Substitutions in a minibinder against a Peptoniphilus serine/threonine kinase

The target is a non-specific serine/threonine protein kinase from Peptoniphilus, possibly a single domain of it.

Target sequence: MKVIKLNIPKEPQFFSSVRLLTSGLLMSYQLDFDQIEDVKAAVNEGLNIAMKHDCSLDIDLEYRISEEKVEIEISGFCPNVTDETSEETELAKTIINCLVDESRIEEDKLQLIINLV

Starting minibinder sequence: MSAEEFERRMKRDIRKYYNVYAALRFILNGDDEADVFDLADAASSSSNEAVTRLREILRSGESEAEYRELFDEVRKALRSAADALEAERAAQ

Predicted complex (target, then binder):
Amino acid sequence: MKVIKLNIPKEPQFFSSVRLLTSGLLMSYQLDFDQIEDVKAAVNEGLNIAMKHDCSLDIDLEYRISEEKVEIEISGFCPNVTDETSEETELAKTIINCLVDESRIEEDKLQLIINLV
Amino acid sequence: MSAEEFERRMKRDIRKYYNVYAALRFILNGDDEADVFDLADAASSSSNEAVTRLREILRSGESEAEYRELFDEVRKALRSAADALEAERAAQ
Repeated sequence: MKVIKLNIPKEPQFFSSVRLLTSGLLMSYQLDFDQIEDVKAAVNEGLNIAMKHDCSLDIDLEYRISEEKVEIEISGFCPNVTDETSEETELAKTIINCLVDESRIEEDKLQLIINLV
Repeated sequence: MSAEEFERRMKRDIRKYYNVYAALRFILNGDDEADVFDLADAASSSSNEAVTRLREILRSGESEAEYRELFDEVRKALRSAADALEAERAAQ
């Protein structure tokens, strides 16, 4: 299993760097172009949700890649305070759920799972 | 149409509109122009009408009203495809 960690400021200018990293990390695995684009979109929407939370100034991303799956965790969410009812946040969650195999928001993070097998 | 084919079509529709949607969100929020061009370039791998309209607005000396109109249209299409896919999965 390979683990890659990234910390970025909560600033939109770094979203493109995350998308480039995601593409670069996944190019060597058994994912086609469409699947990689789906993951990039889901991550981008996860970052968009995290930007609405102002209890922290940065976002932590952790990629855990094995032969069987890719797991991506996105931190930077406020515990006990969420903007879950906003129309933009609801659309973002729907997009994420559509594009990855499993997604869930726990106390302070979003978890994405993409099965490779 | 089978459930598998329906799912594939809805994911394709989501991909079709997503990069344009995300680029317009950055523009309308006043965010970094570098991300806008990056997403617009990614969208250009698709020959859909929304990509064509975005490029035309970017070339023509852009107005917020034109960006907003396309954004609302693309958001609706994206929402429709995503909602349809979720509903199909819930029915399975």

All structures here are predicted, and the effect of each substitution is inferred from those predictions rather than measured.

The first trial applies p.Ile14Met, p.Arg25Leu and p.Arg79Tyr to the starting design, and computed binding goes down sharply. In the binder's first helix, Met14 keeps the isoleucine's contacts with target Cys98 and Leu99, but Leu25 cannot form the arginine's salt bridges to target Glu45 and Glu88. In the fourth helix, Tyr79 stays against target Leu91 and adds a hydrogen bond to the backbone of target Glu87. The lost charge pairs may contribute, although no single substitution can be blamed. The starting design remains the baseline.

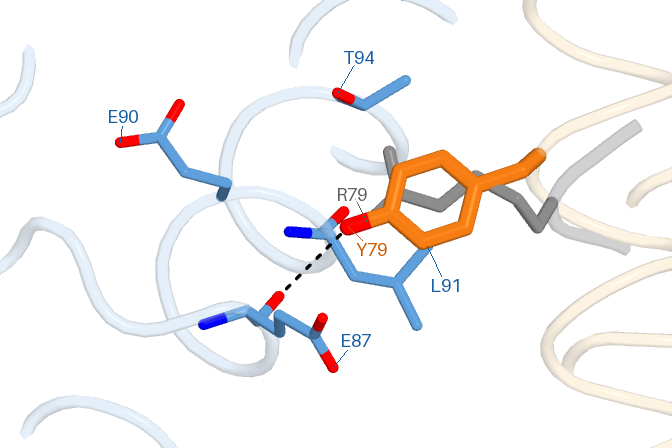
The p.Arg79Tyr site with target Glu87, Glu90, Leu91 and Thr94; the old side chain is gray, the new one orange and the target's residues blue. The close-ups each come from a single predicted structure, whose polar contacts are dashed; the text goes by what most predictions agree on, which may be fewer bonds.

The second trial combines p.Arg15Lys, p.Arg25Glu and p.Leu39Phe, which together are expected to reduce affinity greatly. Lys15 preserves the salt bridges to target Asp34 and Asp38, while Phe39, in the second helix, keeps contact with target Arg19 and also reaches Asn44. Glu25 reverses a charge, trading the bridges to target Glu45 and Glu88 for one to Lys52. It still lies near Glu45, so repulsion is a plausible part of the loss. The baseline stands.

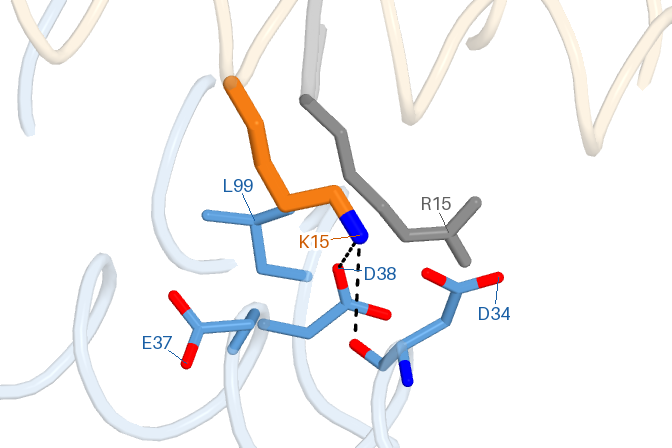
The p.Arg15Lys site with target Asp34, Glu37, Asp38 and Leu99.

With p.Ala82Leu, the third trial leaves computed binding about level. The alanine in the fourth helix only grazes target Thr94 and Cys98, whereas leucine rests against both and against Ile95. However, binder Ile14 loses Cys98 and binder Leu78 loses Ile95, suggesting that the larger side chain mostly takes over surface its neighbours already covered. It is not adopted.

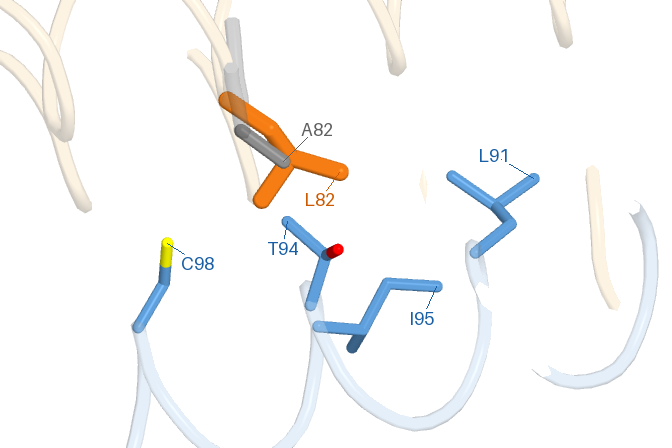
The p.Ala82Leu site with target Leu91, Thr94, Ile95 and Cys98.

In the fourth trial, p.Glu86Leu makes no appreciable difference to the modelled interface. One turn farther along the same helix, the glutamate's contact with target Thr94 gives way to a leucine contact with Cys98. Binder Ile14, Leu85 and Arg89 already touch that cysteine, so another partner may add little. Glu86 stays.

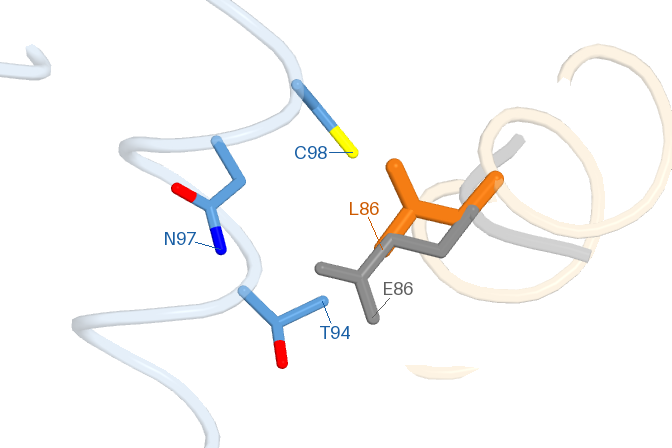
The p.Glu86Leu site with target Thr94, Asn97 and Cys98.

The fifth trial, p.Glu64Arg, is expected to leave affinity much as it is. Neither side chain at this position early in the fourth helix has a lasting contact with the target, which probably explains why the charge reversal goes unfelt. The baseline is unchanged.

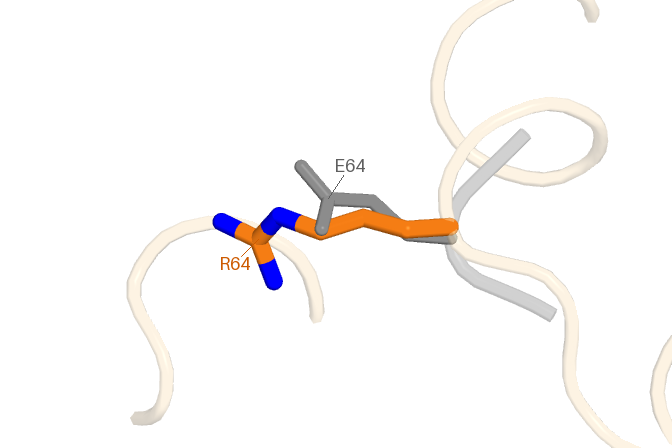
The p.Glu64Arg site, with no target residue near enough to draw.

The sixth trial introduces p.Tyr21Ile, and the modelled interface deteriorates severely. The tyrosine extends from the first helix to lie against target Leu91, which the shorter, branched isoleucine scarcely reaches. Contacts shift elsewhere too: binder Arg12 and Arg15 engage more of the target around Asp34, while binder Phe26, Asp35 and Leu39 lose interactions with target Phe15, Ser16 and Arg19, respectively. Because the substitution stands alone, the loss belongs to this position, where the ring's reach and flat surface seem to help seat the binder. Tyr21 is retained.

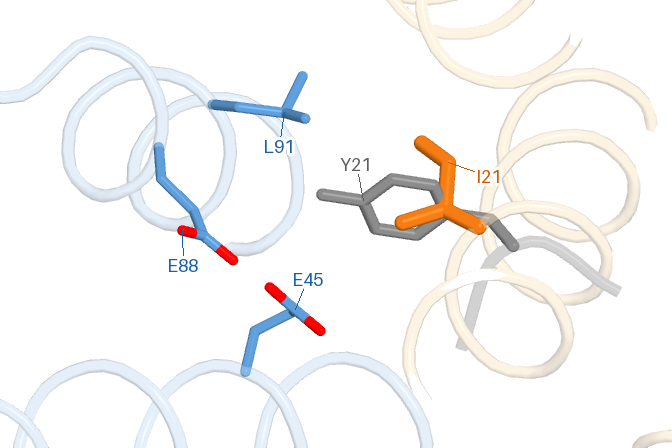
The p.Tyr21Ile site with target Glu45, Glu88 and Leu91.

The seventh trial brings together p.Asn19Tyr, p.Asp35Val and p.Ala42Glu, and computed binding goes up. In the first helix, an asparagine that only brushes target Glu37 becomes a tyrosine lying against target Arg19 and Ala41. In the second helix, Val35 gives up the aspartate's hydrogen bonds to target Ser16 and salt bridge to Arg19, settling instead against Pro12 and Gln13, which the binder's loop residues Asp31 and Asp32 no longer touch. Glu42, where alanine had no regular partner, forms salt bridges to target Arg19 and Lys40, despite the like charge of target Glu37 nearby.

Target Arg19 thus gains a new acidic partner and an aromatic neighbour. That may account for the gain, though the three contributions cannot be separated. All three substitutions enter the baseline.

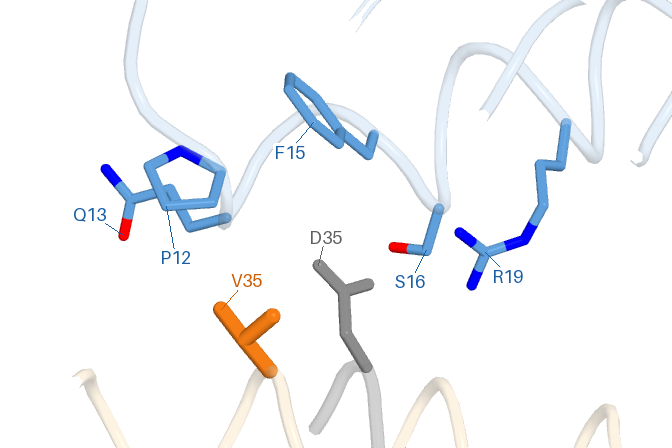
The p.Asp35Val site with target Pro12, Gln13, Phe15, Ser16 and Arg19.

For the eighth trial, p.Asp13Ser, p.Arg75Lys and p.Arg79Glu yield about the same predicted affinity as this new baseline. Position 13 of the binder has no stable contact before or after. Lys75 adds a salt bridge to target Glu87, while Glu79 puts a like charge beside that residue, so the effects may offset each other. Both remain against target Leu91, presumably through their aliphatic stems. None is carried forward.

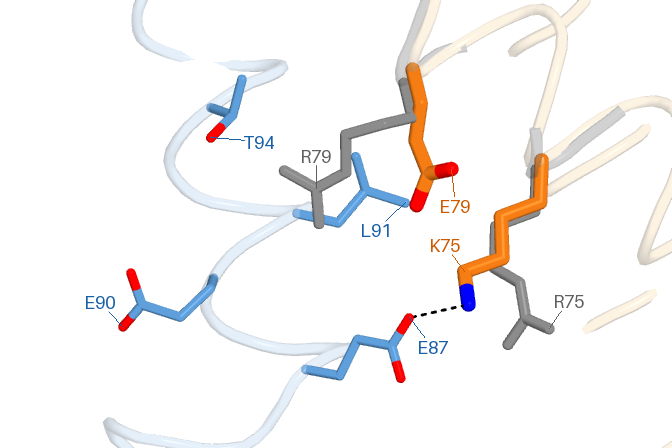
The p.Arg79Glu and p.Arg75Lys sites with target Glu87, Glu90, Leu91 and Thr94.

The ninth trial makes p.Lys11Arg, p.Arg15Tyr and p.Arg25Leu in the first helix, and the modelled interface holds roughly steady. Arg11 leaves target Asp38 and Leu99 for a salt bridge to Asp101 and a hydrogen bond to the Cys98 backbone. Tyr15 hydrogen-bonds to target Glu37 but forfeits the bridges to Asp34 and Asp38; binder Arg12 now engages both aspartates and may compensate. Leu25 again loses the bridges to target Glu45 and Glu88, so these are dispensable in this setting, and their loss is not a sufficient explanation for the first trial. The baseline does not change.

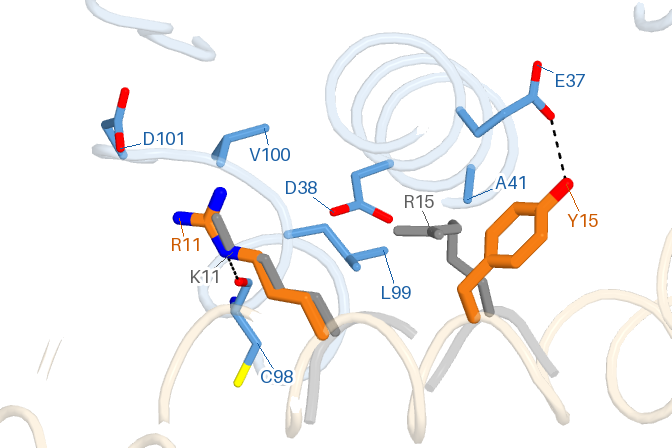
The p.Arg15Tyr and p.Lys11Arg sites with target Glu37, Asp38, Ala41, Cys98, Leu99, Val100 and Asp101.

Computed binding hardly moves with p.Ser60Ala in the tenth trial. This third-helix position has no consistent contact with the target as either residue, so removing the hydroxyl breaks no bond across the interface. The serine stays.

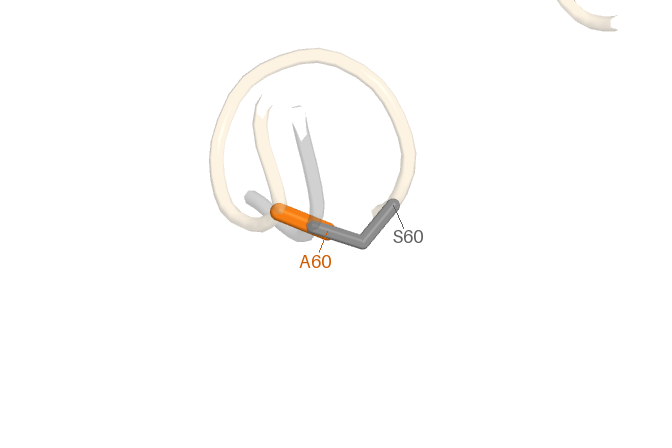
The p.Ser60Ala site, with no target residue close enough to show.

The eleventh trial, p.Arg79Thr, has little effect on expected affinity. The short threonine only skims target Leu91, which the arginine lay against. Binder Tyr21 and Arg75 also cover that leucine, and the contrast with the sixth trial suggests that the tyrosine's contribution matters far more than that of position 79. The baseline keeps Arg79.

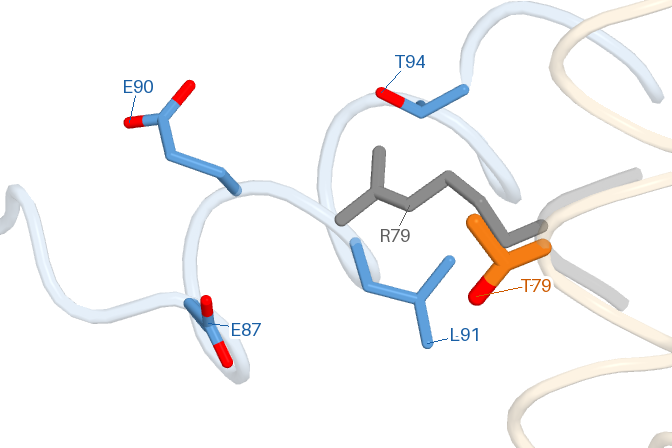
The p.Arg79Thr site with target Glu87, Glu90, Leu91 and Thr94.

In the twelfth trial, p.Arg8Gln, p.Tyr19Phe and p.Leu78Phe cause a steep fall in computed binding. Gln8, near the start of the first helix, loses salt bridges to target Asp32 and Asp34. Phe19 lacks the tyrosine's hydroxyl but touches target Lys40 and Asn44 as well as Arg19 and Ala41, and Phe78 keeps the leucine's contact with target Ile95. Binder Lys11 and Arg15 both lose packing against target Asp38, and Lys11 against Leu99. The looser hold on this acidic patch may matter, but the cause is not isolated. The set is discarded.

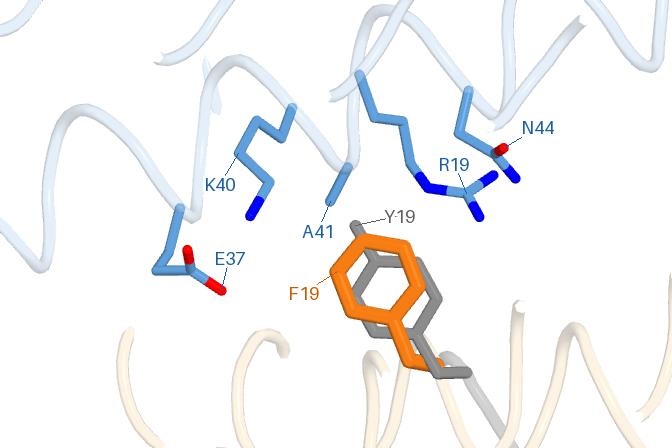
The p.Tyr19Phe site with target Arg19, Glu37, Lys40, Ala41 and Asn44.

The thirteenth trial combines p.Tyr19Phe, p.Arg25Lys and p.Leu78Phe, and the modelled interface deteriorates markedly. Lys25 preserves the bridges to target Glu45 and Glu88, though not the contact with Asn48. Phe19 adds target Lys40 and Phe78 adds target Leu91, while binder Lys11 again loses packing against Asp38. These modest changes do not explain so large a drop. Since Arg8 is intact here, suspicion falls on the two phenylalanines shared with the preceding trial, without distinguishing between them. The baseline stands.

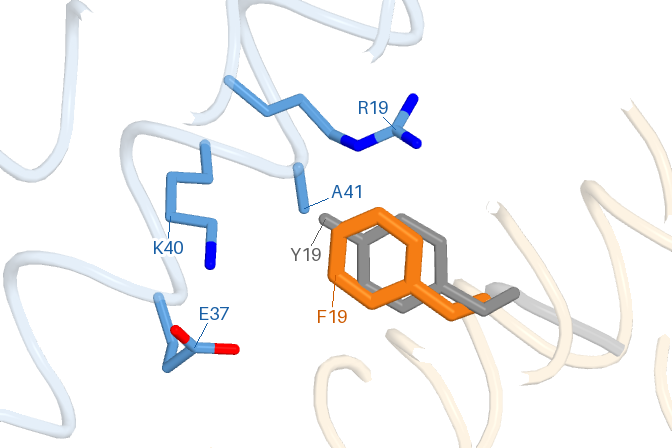
The p.Tyr19Phe site with target Arg19, Glu37, Lys40 and Ala41.

The fourteenth trial, with p.Arg15Trp, p.Arg75Gln and p.Leu78Asp, is expected to reduce affinity drastically. The binder cannot be placed reliably on the target, so its new contacts are unknown. In the baseline, Arg15 pairs with target Asp34 and Asp38, Arg75 touches target Leu91, and Leu78 meets target Ile95. Tryptophan cannot form those salt bridges, and an aspartate beside a hydrophobic isoleucine would probably be costly to bury, but either explanation is conjecture. None of the three is kept.

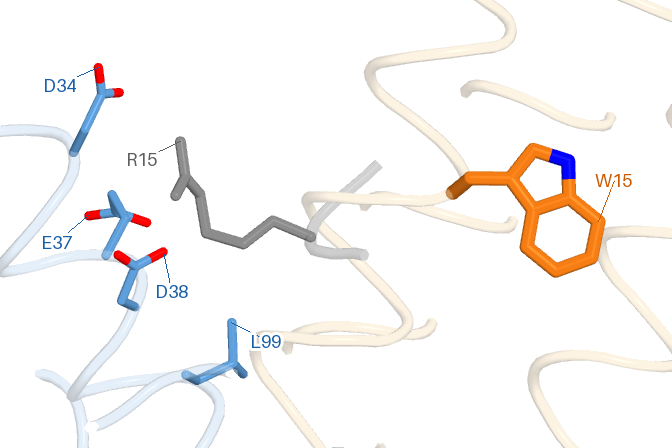
The p.Arg15Trp site, with the variant laid onto the baseline's pose, beside target Asp34, Glu37, Asp38 and Leu99.

Predicted affinity is essentially unchanged by p.Lys11Arg, p.Glu62Ala and p.Arg75Lys in the fifteenth trial. This time Arg11 reproduces the lysine's contacts with target Asp38 and Leu99, including the salt bridge, and Lys75 stays against target Leu91. Binder position 62 lies in a loop with no regular target partner. Either long basic residue appears to serve at positions 11 and 75, and the baseline is retained.

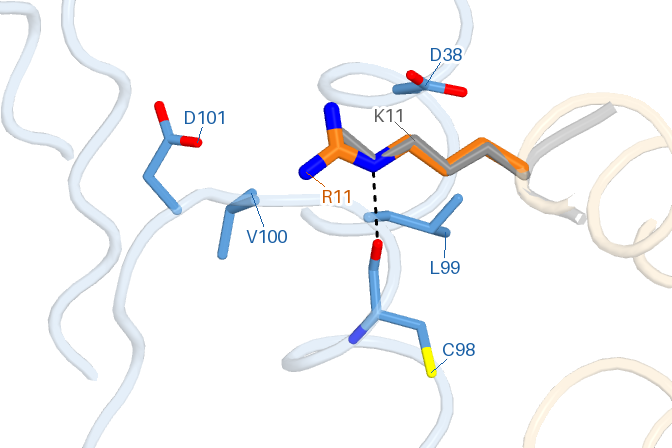
The p.Lys11Arg site with target Asp38, Cys98, Leu99, Val100 and Asp101.

The sixteenth trial substitutes p.Val35Leu, and computed binding stays level. Leucine meets the same target residues as valine, Pro12 and Gln13, so its extra carbon finds no new partner. Val35 remains.

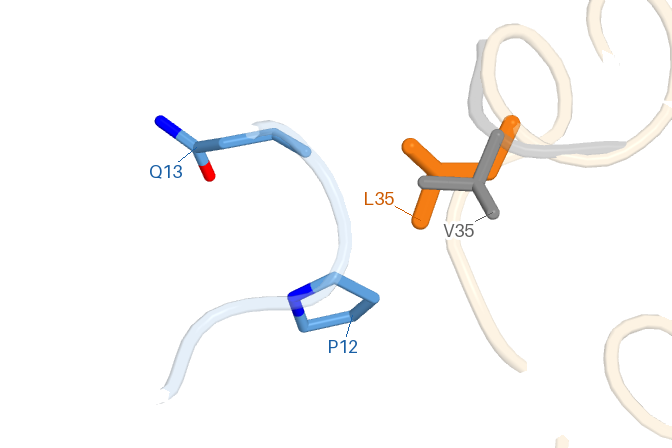
The p.Val35Leu site with target Pro12 and Gln13.

With p.Val35Ala in the seventeenth trial, the modelled interface is about as good as the baseline's. Alanine keeps target Pro12 but loses Gln13. Binder Phe26 regains target Phe15, while binder Glu42 loses its packing against Arg19. Alanine, valine and leucine perform alike here, suggesting that size matters little within this range. Valine is kept.

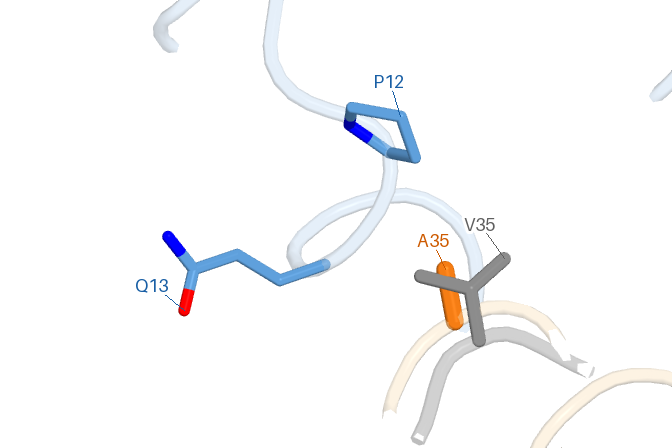
The p.Val35Ala site with target Pro12 and Gln13.

The eighteenth trial, p.Leu85Met, is expected to be neutral for affinity. The flexible, similarly hydrophobic methionine maintains the fourth helix's contact with target Cys98. Some first-helix contacts lapse, including binder Lys11 with target Leu99 and binder Tyr18 with target Ile95, at no evident cost. The baseline keeps its leucine.

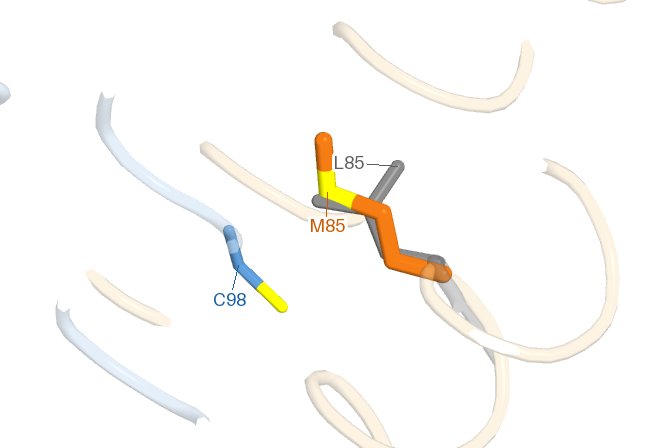
The p.Leu85Met site with target Cys98.

In the nineteenth trial, p.Tyr67Ile is expected to enhance affinity. Neither residue at this fourth-helix position contacts the target consistently, and the only interface change is a lost hydrogen bond from binder Arg15 to the backbone of target Asp34. The contacts therefore do not explain the gain; an effect on the binder's own helical packing is one possibility. The substitution joins the baseline.

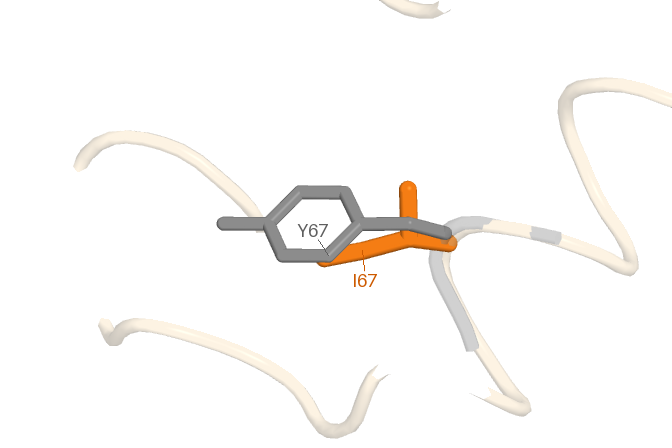
The p.Tyr67Ile site, with no target residue within drawing range.

The best design overall carries p.Asn19Tyr, p.Asp35Val, p.Ala42Glu and p.Tyr67Ile. Its interface is predicted with confidence, and its computed binding exceeds that of the starting design.

Final sequence: MSAEEFERRMKRDIRKYYYVYAALRFILNGDDEAVVFDLADEASSSSNEAVTRLREILRSGESEAEIRELFDEVRKALRSAADALEAERAAQ

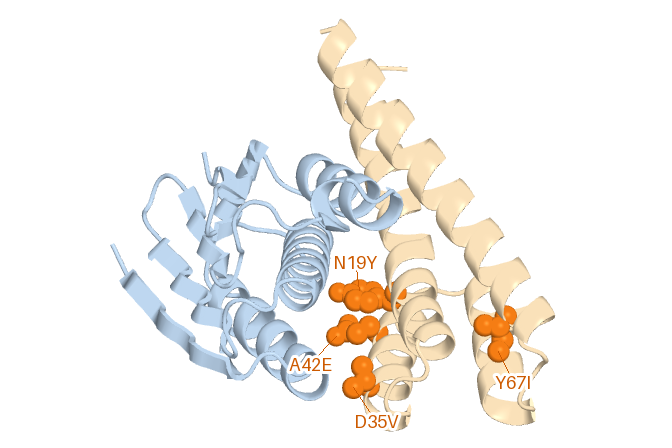
The whole final complex, with the target in pale blue, the binder in pale orange and side chains that differ from the start as orange spheres.

Against this target, the predictions favor a binder that covers the hydrophobic stretch of Leu91, Ile95, Cys98 and Leu99 and complements the charges around it. The clearest preference is for tyrosine over isoleucine at binder position 21, facing Leu91. Binder Ile14, Leu85 and Arg89 enclose Cys98, and Tyr18 hydrogen-bonds to target Asn44 and Glu45, although their individual importance is unestablished. Basic residues on the first helix, notably Arg15 and Arg25, suit target Asp34, Asp38, Glu45 and Glu88, but those pairings can be traded when other contacts form.

The predictions also favor binder Tyr19 and Glu42 around target Arg19 and Lys40, together with a small or medium aliphatic residue at position 35 against target Pro12, and Ile67 away from the interface. Position 79 is fairly tolerant, and leucine at 82 or 86 brings no gain. Best avoided, on evidence from combined substitutions only, are an acid at position 25 beside target Glu45, an acid at 78 beside target Ile95, and phenylalanines at 19 and 78 together.